The target was a SPOR domain-containing protein from Acidobacteriota, possibly just one domain of it.

Target sequence: MLILQSETKFANGRYPSRIVLRQVKSSLYATHIKIMPPDAEPYFILGCYFSKLEEAKANFRKRCEEIGVSTEPDVIFGQNAN

Starting antibody Fv, numbered sequentially along each chain: VH: EVQLVESGGGLVQPGGSLRLSCAASGFTLSNSVIHWVRQAPGKGLEWVASILSLLGLTYYADSVKGRFTISADTSKNTAYLQMNSLRAEDTAVYYCARDEVRGGFYEGLGYWGQGTLVTVSS VL: DIQMTQSPSSLSASVGDRVTITCRASQSIYDNLAWYQQKPGKAPKLLIYSADSLESGVPSRFSGSRSGTDFTLTISSLQPEDFATYYCQQDHGSPVTFGEGTKVEIK

Predicted complex (target, then binder):
């Protein structure tokens, strides 16, 4: 289940990417970097895992700062975890 | 075919420097996490550094912070490990490796180079 | 850091034997564990990812399992090509850490 995502970072000649925070299962949360090729399915790398949501949110913010992006709004109607 | 080929190992004195290369083929290196993992003679595996050059992200083991620098040249599809202030305990075979992707997630180091030997000795 | 305690450090076995190798994580890592095989002078080869999932091209005699923080690699019937050193690796948290290795030798 997607909980938070950053704005998309664009770079010349590189795939768009964003930071995501997901609930993987009960009491397991993960942040990842989501890579979004224009002609293939997105993929997720450099996962960090947490048992507490507030720790995952703190990590999410730190990772957003590392790549210079802001948080987008929370999950929007029609956007579900895949 | 995905391949990783390390080069640049050799004999160096303590306090010296070397630059290792990891040439990638069959994939775009900057879109993947590249790891350096080393193995001292007769010892186990030790993670050294990682890079995701797409986002300018680098990570280092505490044992090498401040001495080693991981980088990449996207035009050559090659990652580098600049090793400075080398010590005897840095003597090892150095591997570069890439995570494997399954179901959209990277899991395990599925691709490894052959390794390059660095010997730090007087 | 997450410590991976691997045992035994070595074992001797005969072709056809069932071999079991264990790793214990110092904290919960869920299923974020991989197993590697390494032969002398060669790079490690990925066998198992996500604790129990077999890598493509790896023989079905290899299997992985988890019970809490204890992880097991099993070779159901040891073959001559399986004499090697085996490593576990966690990728749950930074830094990535490996077990100390288990050398499987011919008896």
């Amino acid at each position: 289940m997607l909980i938070l995502q950053s704005e998309t970072k664009f770079a010349n000649g590189r795939y768009p990417s964003r930071i995501v925070l997901r609930q993987v299962k009960s009491s397991l949360y993960a942040t990842h970097i989501k890579i979004m090729p224009p002609d293939a399915e997105p993929y997720f790398i450099l996962g960090c895992y947490f048992s507490k949501l507030e720790e995952a949110k703190a990590n999410f913010r730190k990772r957003c700062e590392e790549i210079g992006v802001s948080t987008e709004p929370d999950v929007i109607f029609g956007q579900n975890a895949n | 075919e995905v391949q990783l080929v390390e080069s640049g190992g050799g004999l160096v004195q303590p306090g010296g420097s070397l630059r290792l290369s990891c040439a990638a083929s069959g994939f775009t290196l900057s879109n993947s996490v590249i790891h350096w993992v080393r193995q001292a003679p007769g010892k186990g595996l030790e993670w050294v550094a990682s890079i995701l050059s797409l986002l300018g992200l680098t990570y280092y083991a505490d044992s090498v912070k401040g001495r080693f620098t991981i980088s990449a040249d996207t035009s050559k599809n090659t990652a580098y490990l600049q090793m400075n202030s080398l010590r005897a305990e840095d003597t090892a075979v150095y591997y570069c490796a890439r995570d494997e992707v399954r179901g959209g997630f990277y899991e395990g180091l599925g691709y490894w180079g052959q390794g390059t030997l660095v010997t730090v000795s007087s | 850091d997450i410590q991976m305690t691997q045992s035994p450090s070595s074992l001797s076995a005969s072709v056809g034997d069932r071999v079991t190798i264990t790793c214990r994580a110092s904290q919960s890592i869920y299923d974020n564990l991989a197993w590697y095989q390494q032969k002398p002078g060669k790079a490690p080869k990925l066998l198992i990812y996500s604790a129990d999932s077999l890598e493509s091209g790896v023989p079905s005699r290899f299997s992985g399992s988890r019970s809490g923080t204890d992880f097991t690699l099993t070779i159901s019937s040891l073959q001559p090509e399986d004499f090697a050193t085996y490593y576990c690796q966690q990728d749950h948290g930074s830094p990535v850490t490996f077990g100390e290795g288990t050398k499987v030798e011919i008896k």

All structures and binding effects here were computed rather than measured, and they could be mistaken.

We begin with heavy L52I + light H92W, which as a pair was predicted to disfavor binding relative to the starting design, our first template. Heavy Leu52 had rested on target Ile45 and Leu46, and light His92 on target Tyr49. The mutant could not be placed reliably, so we cannot tell whether the shifted branch or the larger ring was the trouble.

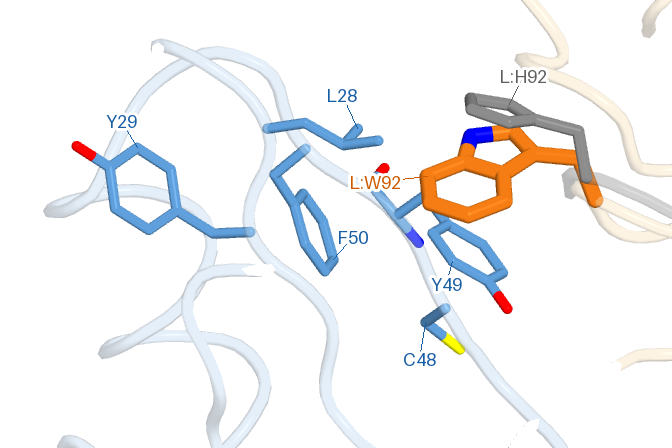
Light H92W, laid onto the template's pose near target Leu28, Cys48 and Tyr49, with the old side chain gray, the new one orange and target residues blue. Each close-up shows one of several predicted models, with close polar atoms joined by dashes; only those that persist from model to model count as bonds in the text.

Once heavy L54N + light H92D was in the sequence, predicted affinity was higher. Heavy Asn54 kept the leucine's packing and backbone hydrogen bond with target Arg14, and added hydrogen bonds to target Ser17 and the backbone of Tyr15. Light Asp92 stayed against target Tyr49 and now bonded to its backbone, while light Gly93 gained a backbone bond with target Gly47. Small polar groups seemed to suit both sites, and this mutant became the template.

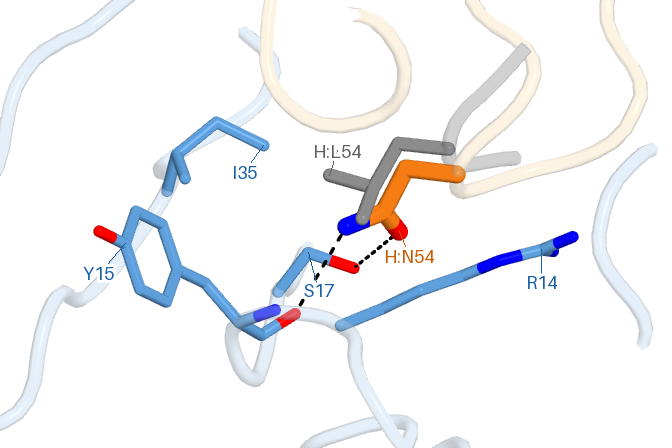
Heavy L54N among target Arg14, Tyr15, Ser17 and Ile35.

Introducing heavy N54Y + light Y30F lowered the modelled affinity, and no dependable pose emerged. A tyrosine ring would probably struggle to reproduce the compact hydrogen bonding of heavy Asn54. Light Tyr30, which lay on target Leu28 and Tyr49, lost only its hydroxyl, though that may also have mattered. The template stayed.

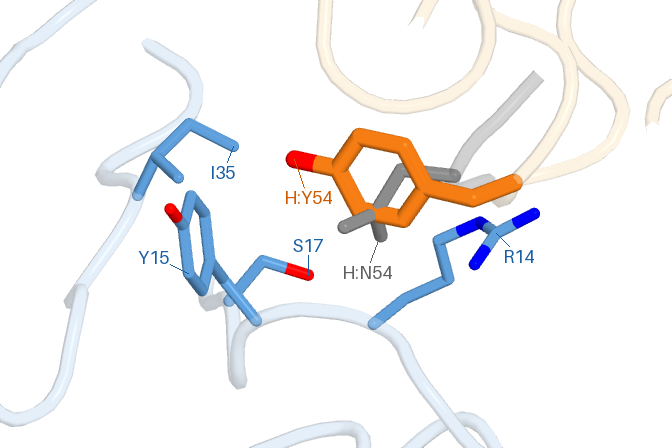
Heavy N54Y beside target Arg14, Tyr15 and Ser17.

What heavy S53A + Y106D produced was tighter predicted binding. Heavy Ser53 had made a backbone hydrogen bond to target Arg14, which the alanine only grazed. Heavy Tyr106, in CDR-H3, had no stable contact in this template, whereas the aspartate packed on target Ile45 and bonded to the backbones of Phe44 and Leu46. A short acceptor plausibly fitted that exposed backbone better than a ring. Both mutations were carried forward.

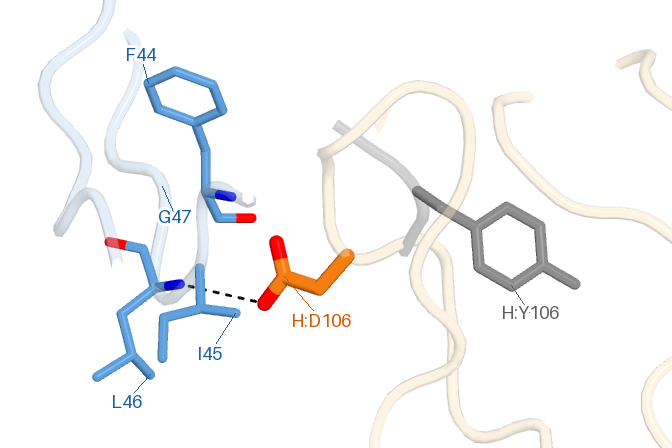
Heavy Y106D alongside target Phe44, Ile45, Leu46 and Gly47.

Taken together, heavy L57D + heavy F105H + light N32F appeared in the model to disfavor binding strongly. In the template, heavy Leu57 lay against target Glu66 and Ile67, heavy Phe105 against target Arg22, His32 and Phe44, and light Asn32 against target Tyr49. The mutant had no trustworthy pose. An acid next to a glutamate was one suspect, and a smaller, more polar ring at heavy 105 was another.

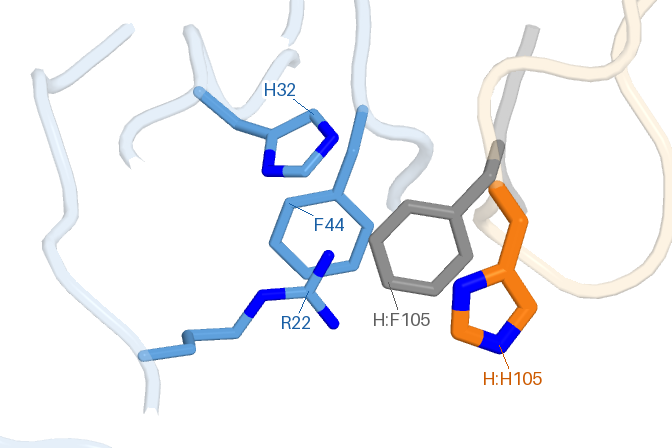
Heavy F105H with target Arg22, His32 and Phe44.

With heavy L57R + F105R in place, affinity was expected to be far lower. You might have hoped for a salt bridge from heavy Arg57 to target Glu66, but no convincing complex formed in the calculation. Both mutations replaced hydrophobic packing with charge, and heavy Arg105 would have faced the target's own Arg22, a likely source of repulsion.

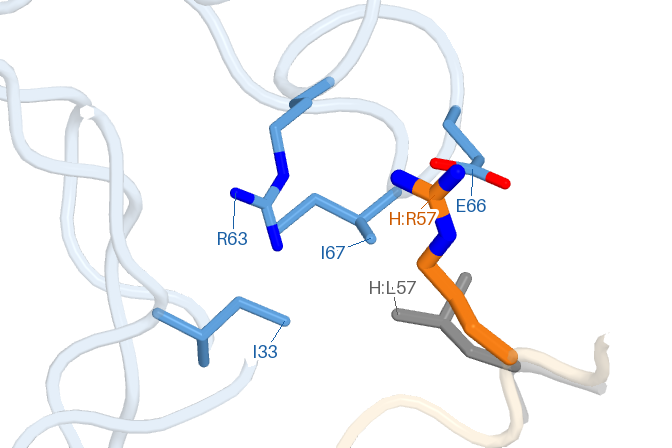
Heavy L57R, laid onto the template's pose near target Arg63, Glu66 and Ile67.

Bringing in heavy L55F + Y59F sharply reduced the predicted affinity, leaving the pose unresolved. Heavy Leu55 had nestled among target Lys9, Ser17, Ile33 and Ile67, while heavy Tyr59 only brushed target Leu46 and Glu66. A rigid ring may have been too bulky for the leucine's niche, although the lost hydroxyl was not tested separately.

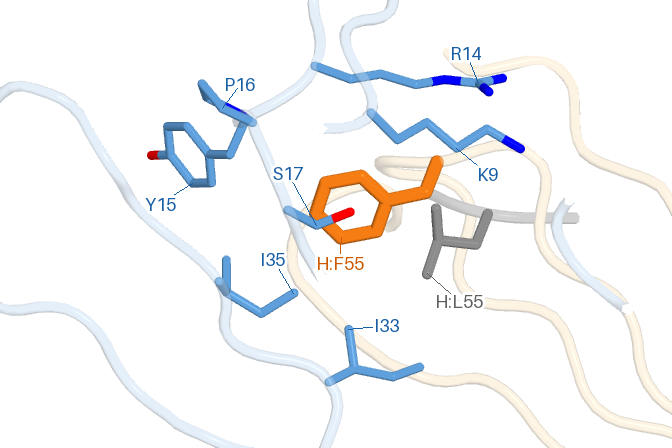
Heavy L55F among target Lys9, Ser17, Ile33 and Ile35.

Heavy I34M + light D92L gave much weaker computed binding, and again no pose we could rely on. Heavy Ile34 had no lasting contact with the target, so any effect there was presumably indirect. Light Asp92 had bonded to the backbone of target Tyr49, something a leucine side chain cannot do. We kept the aspartate.

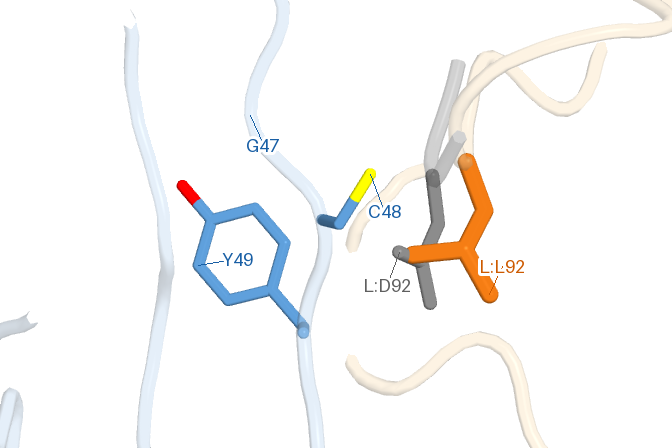
Light D92L next to target Gly47, Cys48 and Tyr49.

As a unit, heavy N54M + D106Y was predicted to work heavily against binding. Heavy Met54 packed on target Arg14, Tyr15 and Ile35, but gave up the hydrogen bonds to Ser17 and the Tyr15 backbone. The restored heavy Tyr106 held only the backbone bond with target Phe44, and nearby heavy Asn31, Leu52 and Leu55 each shed an interaction. Extra nonpolar surface apparently did not make up for the lost polar bonds.

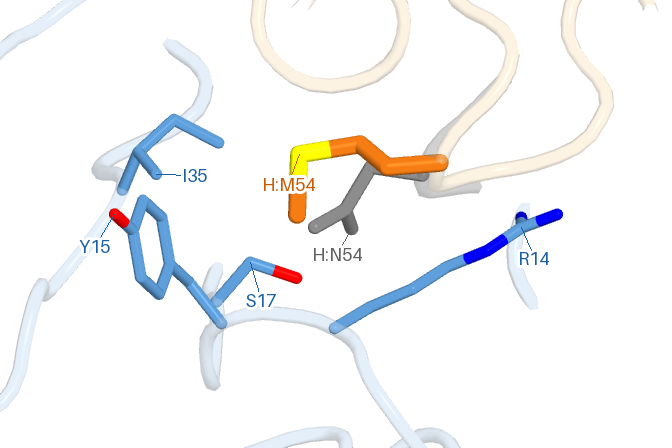
Heavy N54M facing target Arg14, Tyr15, Ser17 and Ile35.

After heavy L55N + V101I went in, the modelled affinity was lower. Heavy Asn55 hydrogen bonded to target Ser17, but heavy Asn54 lost its own bond to that serine, and the leucine's packing, including on target Ile33 and Ile67, disappeared. Heavy Ile101 sat on target Tyr43 just as the valine had. The likelier cost, then, was trading a hydrophobic anchor for a bond its neighbor had already supplied.

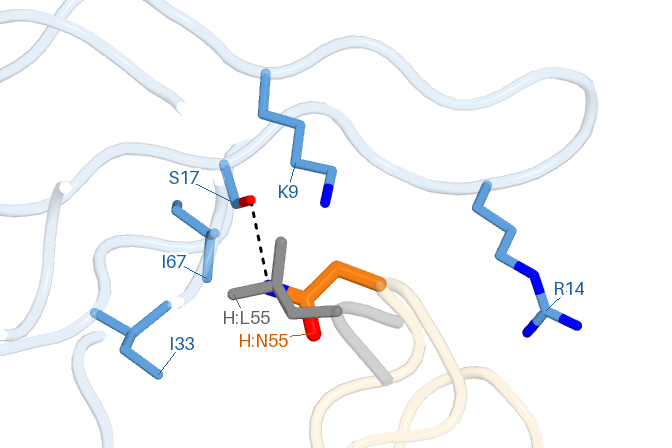
Heavy L55N near target Lys9, Ser17, Ile33 and Ile67.

Introducing heavy F105S + light Y30G cut the predicted affinity severely. It removed the ring lying on target Arg22, His32 and Phe44. It also removed the CDR-L1 tyrosine, which in this template covered target Leu28, Tyr49 and Phe50 and bonded to the backbone of Ser51. No reliable pose was found, probably because such small residues could not replace that surface.

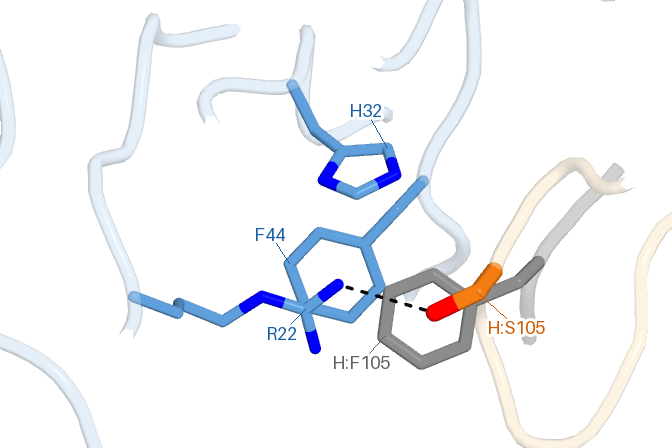
Heavy F105S opposite target Arg22, His32 and Phe44.

The result of heavy G104I + light Y30L + light N32H was weaker predicted binding. Heavy Ile104 kept the glycine's backbone bond with target Phe44 and added packing there, and light His32 met target Tyr49 as the asparagine had. Light Leu30 still reached target Leu28 and Tyr49, but lost Phe50 and the bond to Ser51. That smaller footprint may explain the decline, though strain from replacing a loop glycine could too.

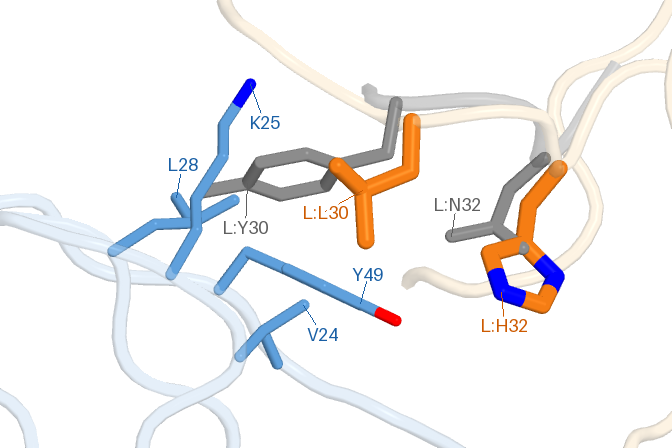
Light Y30L + N32H near target Leu28 and Tyr49, with the old binder laid onto the new pose.

Considered jointly, heavy L57Q + light G93A appeared to disfavor predicted binding by a wide margin. Heavy Leu57 had packed on target Glu66 and Ile67, and light Gly93 had shared a backbone bond with target Gly47. Without a credible pose we cannot divide the blame, but even an uncharged polar replacement for that leucine had now appeared in a much weaker design.

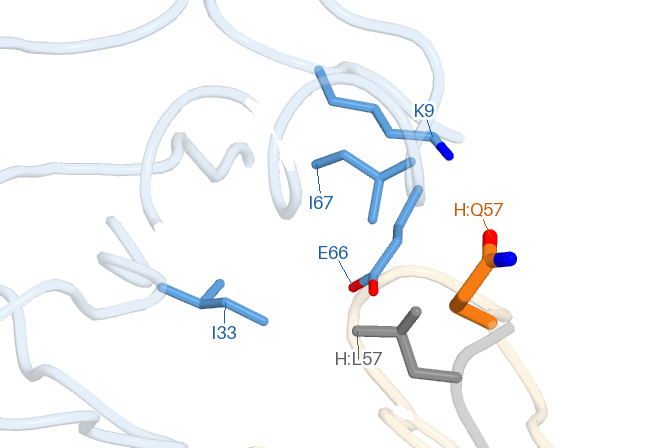
Heavy L57Q close to target Ile33, Glu66 and Ile67.

Once heavy G104E + F105Y was present, expected affinity was lower. Heavy Glu104 formed a salt bridge with target Arg22 and packed on Phe44, but the glycine's backbone bond to Phe44 was gone. Heavy Tyr105 retained target Arg22 and His32 while losing Phe44, and hydrogen bonds from heavy Asn31, heavy Asn54 and light Tyr30 dropped away. The salt bridge seemingly came at the price of the wider fit.

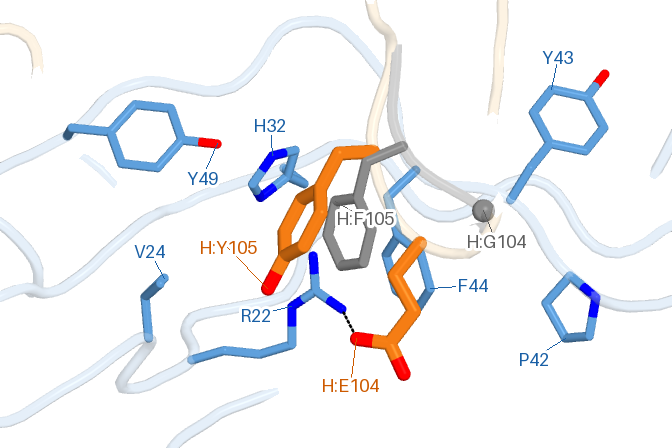
Heavy F105Y + G104E beside target Arg22, His32 and Phe44.

Putting heavy S30Y + L57P into the binder greatly lowered its computed affinity. Heavy Tyr30 skimmed target Gly13, no more than the serine had. Heavy Pro57 kept target Ile67 but lost Glu66, while heavy Asn54 let go of target Ser17 and heavy Leu55 of target Lys9. Proline restricts the backbone, so it may have disturbed CDR-H2 as a whole.

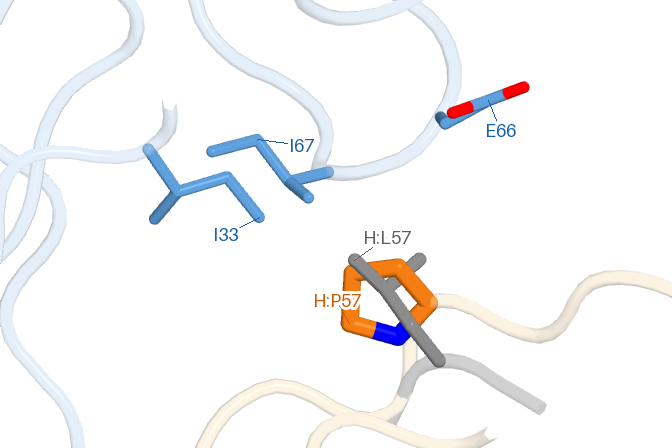
Heavy L57P with target Ile33, Glu66 and Ile67.

What heavy G108A + light D91Q yielded was tighter modelled binding. The contacts do not explain it. Heavy 108 had no steady hold on the target before or after, and light 91 remained at the fringe of target Gly47. An effect on loop shape is conceivable, but that is a guess. This mutant became the template.

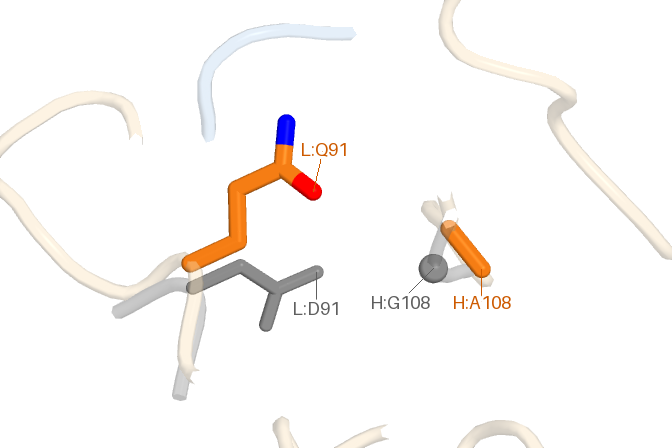
Light D91Q + heavy G108A, with no target residue close enough to be drawn.

Taken as a pair, heavy N31T + N54R was predicted to disfavor binding strongly, and its pose was uncertain. Heavy Asn31 had packed on target Tyr15, bonded to its backbone and used its own backbone to bond with target Tyr43. Heavy Asn54 had held the same target loop, so both grips changed at once. An arginine would also have brought positive charge up against target Arg14.

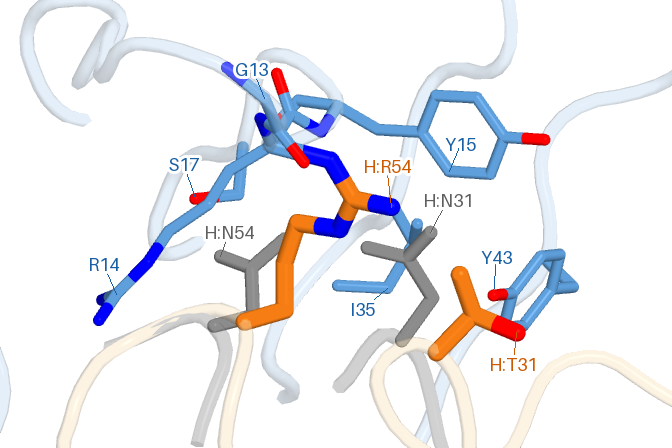
Heavy N54R + N31T around target Arg14, Tyr15, Ser17 and Tyr43.

With heavy N54Q + light D31K + light G93F in the sequence, predicted affinity was higher. Heavy Gln54 preserved the interactions with target Arg14 and the Tyr15 backbone, though not with Ser17. Light 93, which had only grazed target Gly47 and Cys48 in this template, now packed on Leu46 and made a backbone bond with Gly47. Light Lys31 made no stable contact. Light Tyr30 gained target Val24 and Lys25, while several contacts elsewhere lapsed. The new ring was a plausible contributor, but it was never isolated. All three mutations were kept.

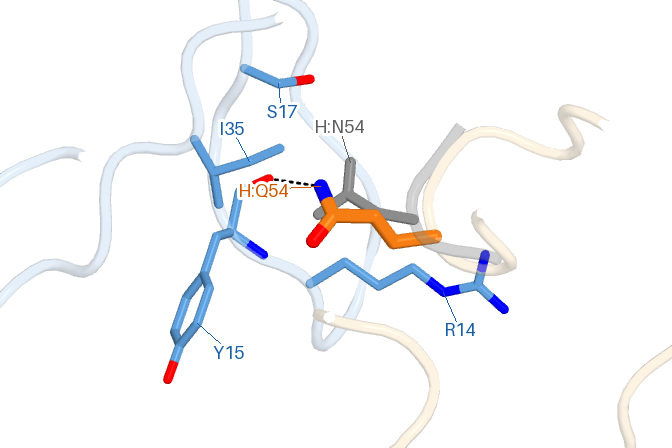
Heavy N54Q among target Arg14, Tyr15, Ser17 and Ile35.

That mutant was the best overall, with a confidently modelled interface and far better predicted binding than the start. It carried heavy S53A + L54Q + Y106D + G108A and light D31K + D91Q + H92D + G93F.

Final sequence: VH: EVQLVESGGGLVQPGGSLRLSCAASGFTLSNSVIHWVRQAPGKGLEWVASILAQLGLTYYADSVKGRFTISADTSKNTAYLQMNSLRAEDTAVYYCARDEVRGGFDEALGYWGQGTLVTVSS VL: DIQMTQSPSSLSASVGDRVTITCRASQSIYKNLAWYQQKPGKAPKLLIYSADSLESGVPSRFSGSRSGTDFTLTISSLQPEDFATYYCQQQDFSPVTFGEGTKVEIK

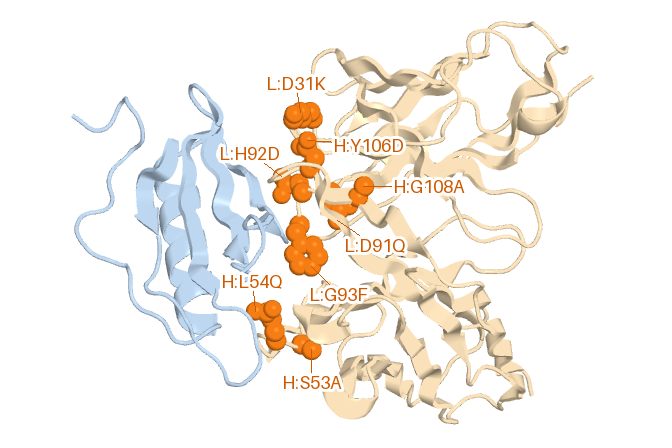
The whole final complex, with the target pale blue, the binder pale orange and side chains that differ from the start as orange spheres.

So what did this target want? Mutations always came in groups, so these preferences are inferences. The predictions favored hydrophobic anchors: leucines at heavy 55 and 57 around target Ile33 and Ile67, heavy Val33 and Leu52 on target Ile45, and heavy Phe105 against target Arg22, His32 and Phe44. On the light chain they favored Tyr30 over target Leu28, and accommodated Phe93 on target Leu46.

Around those anchors, they favored hydrogen bonds to the target's backbone. That meant an amide, asparagine or glutamine, at heavy 54 by target Arg14 and Tyr15, aspartate at light 92 by target Tyr49, and glycine at heavy 104 pairing with target Phe44. An acidic CDR-H3 side chain also suited the backbone around target Leu46. Heavy Asp106 played that part at first, but in the final model heavy Glu107 did.

The predictions went against polar residues or proline at heavy 57, phenylalanine or asparagine at heavy 55, every replacement tried for heavy Phe105 or light Tyr30, large hydrophobic residues at light 92, and positive charge facing target Arg14 or Arg22. They also went against designs that gained a hydrogen bond or salt bridge by giving up an anchor's packing.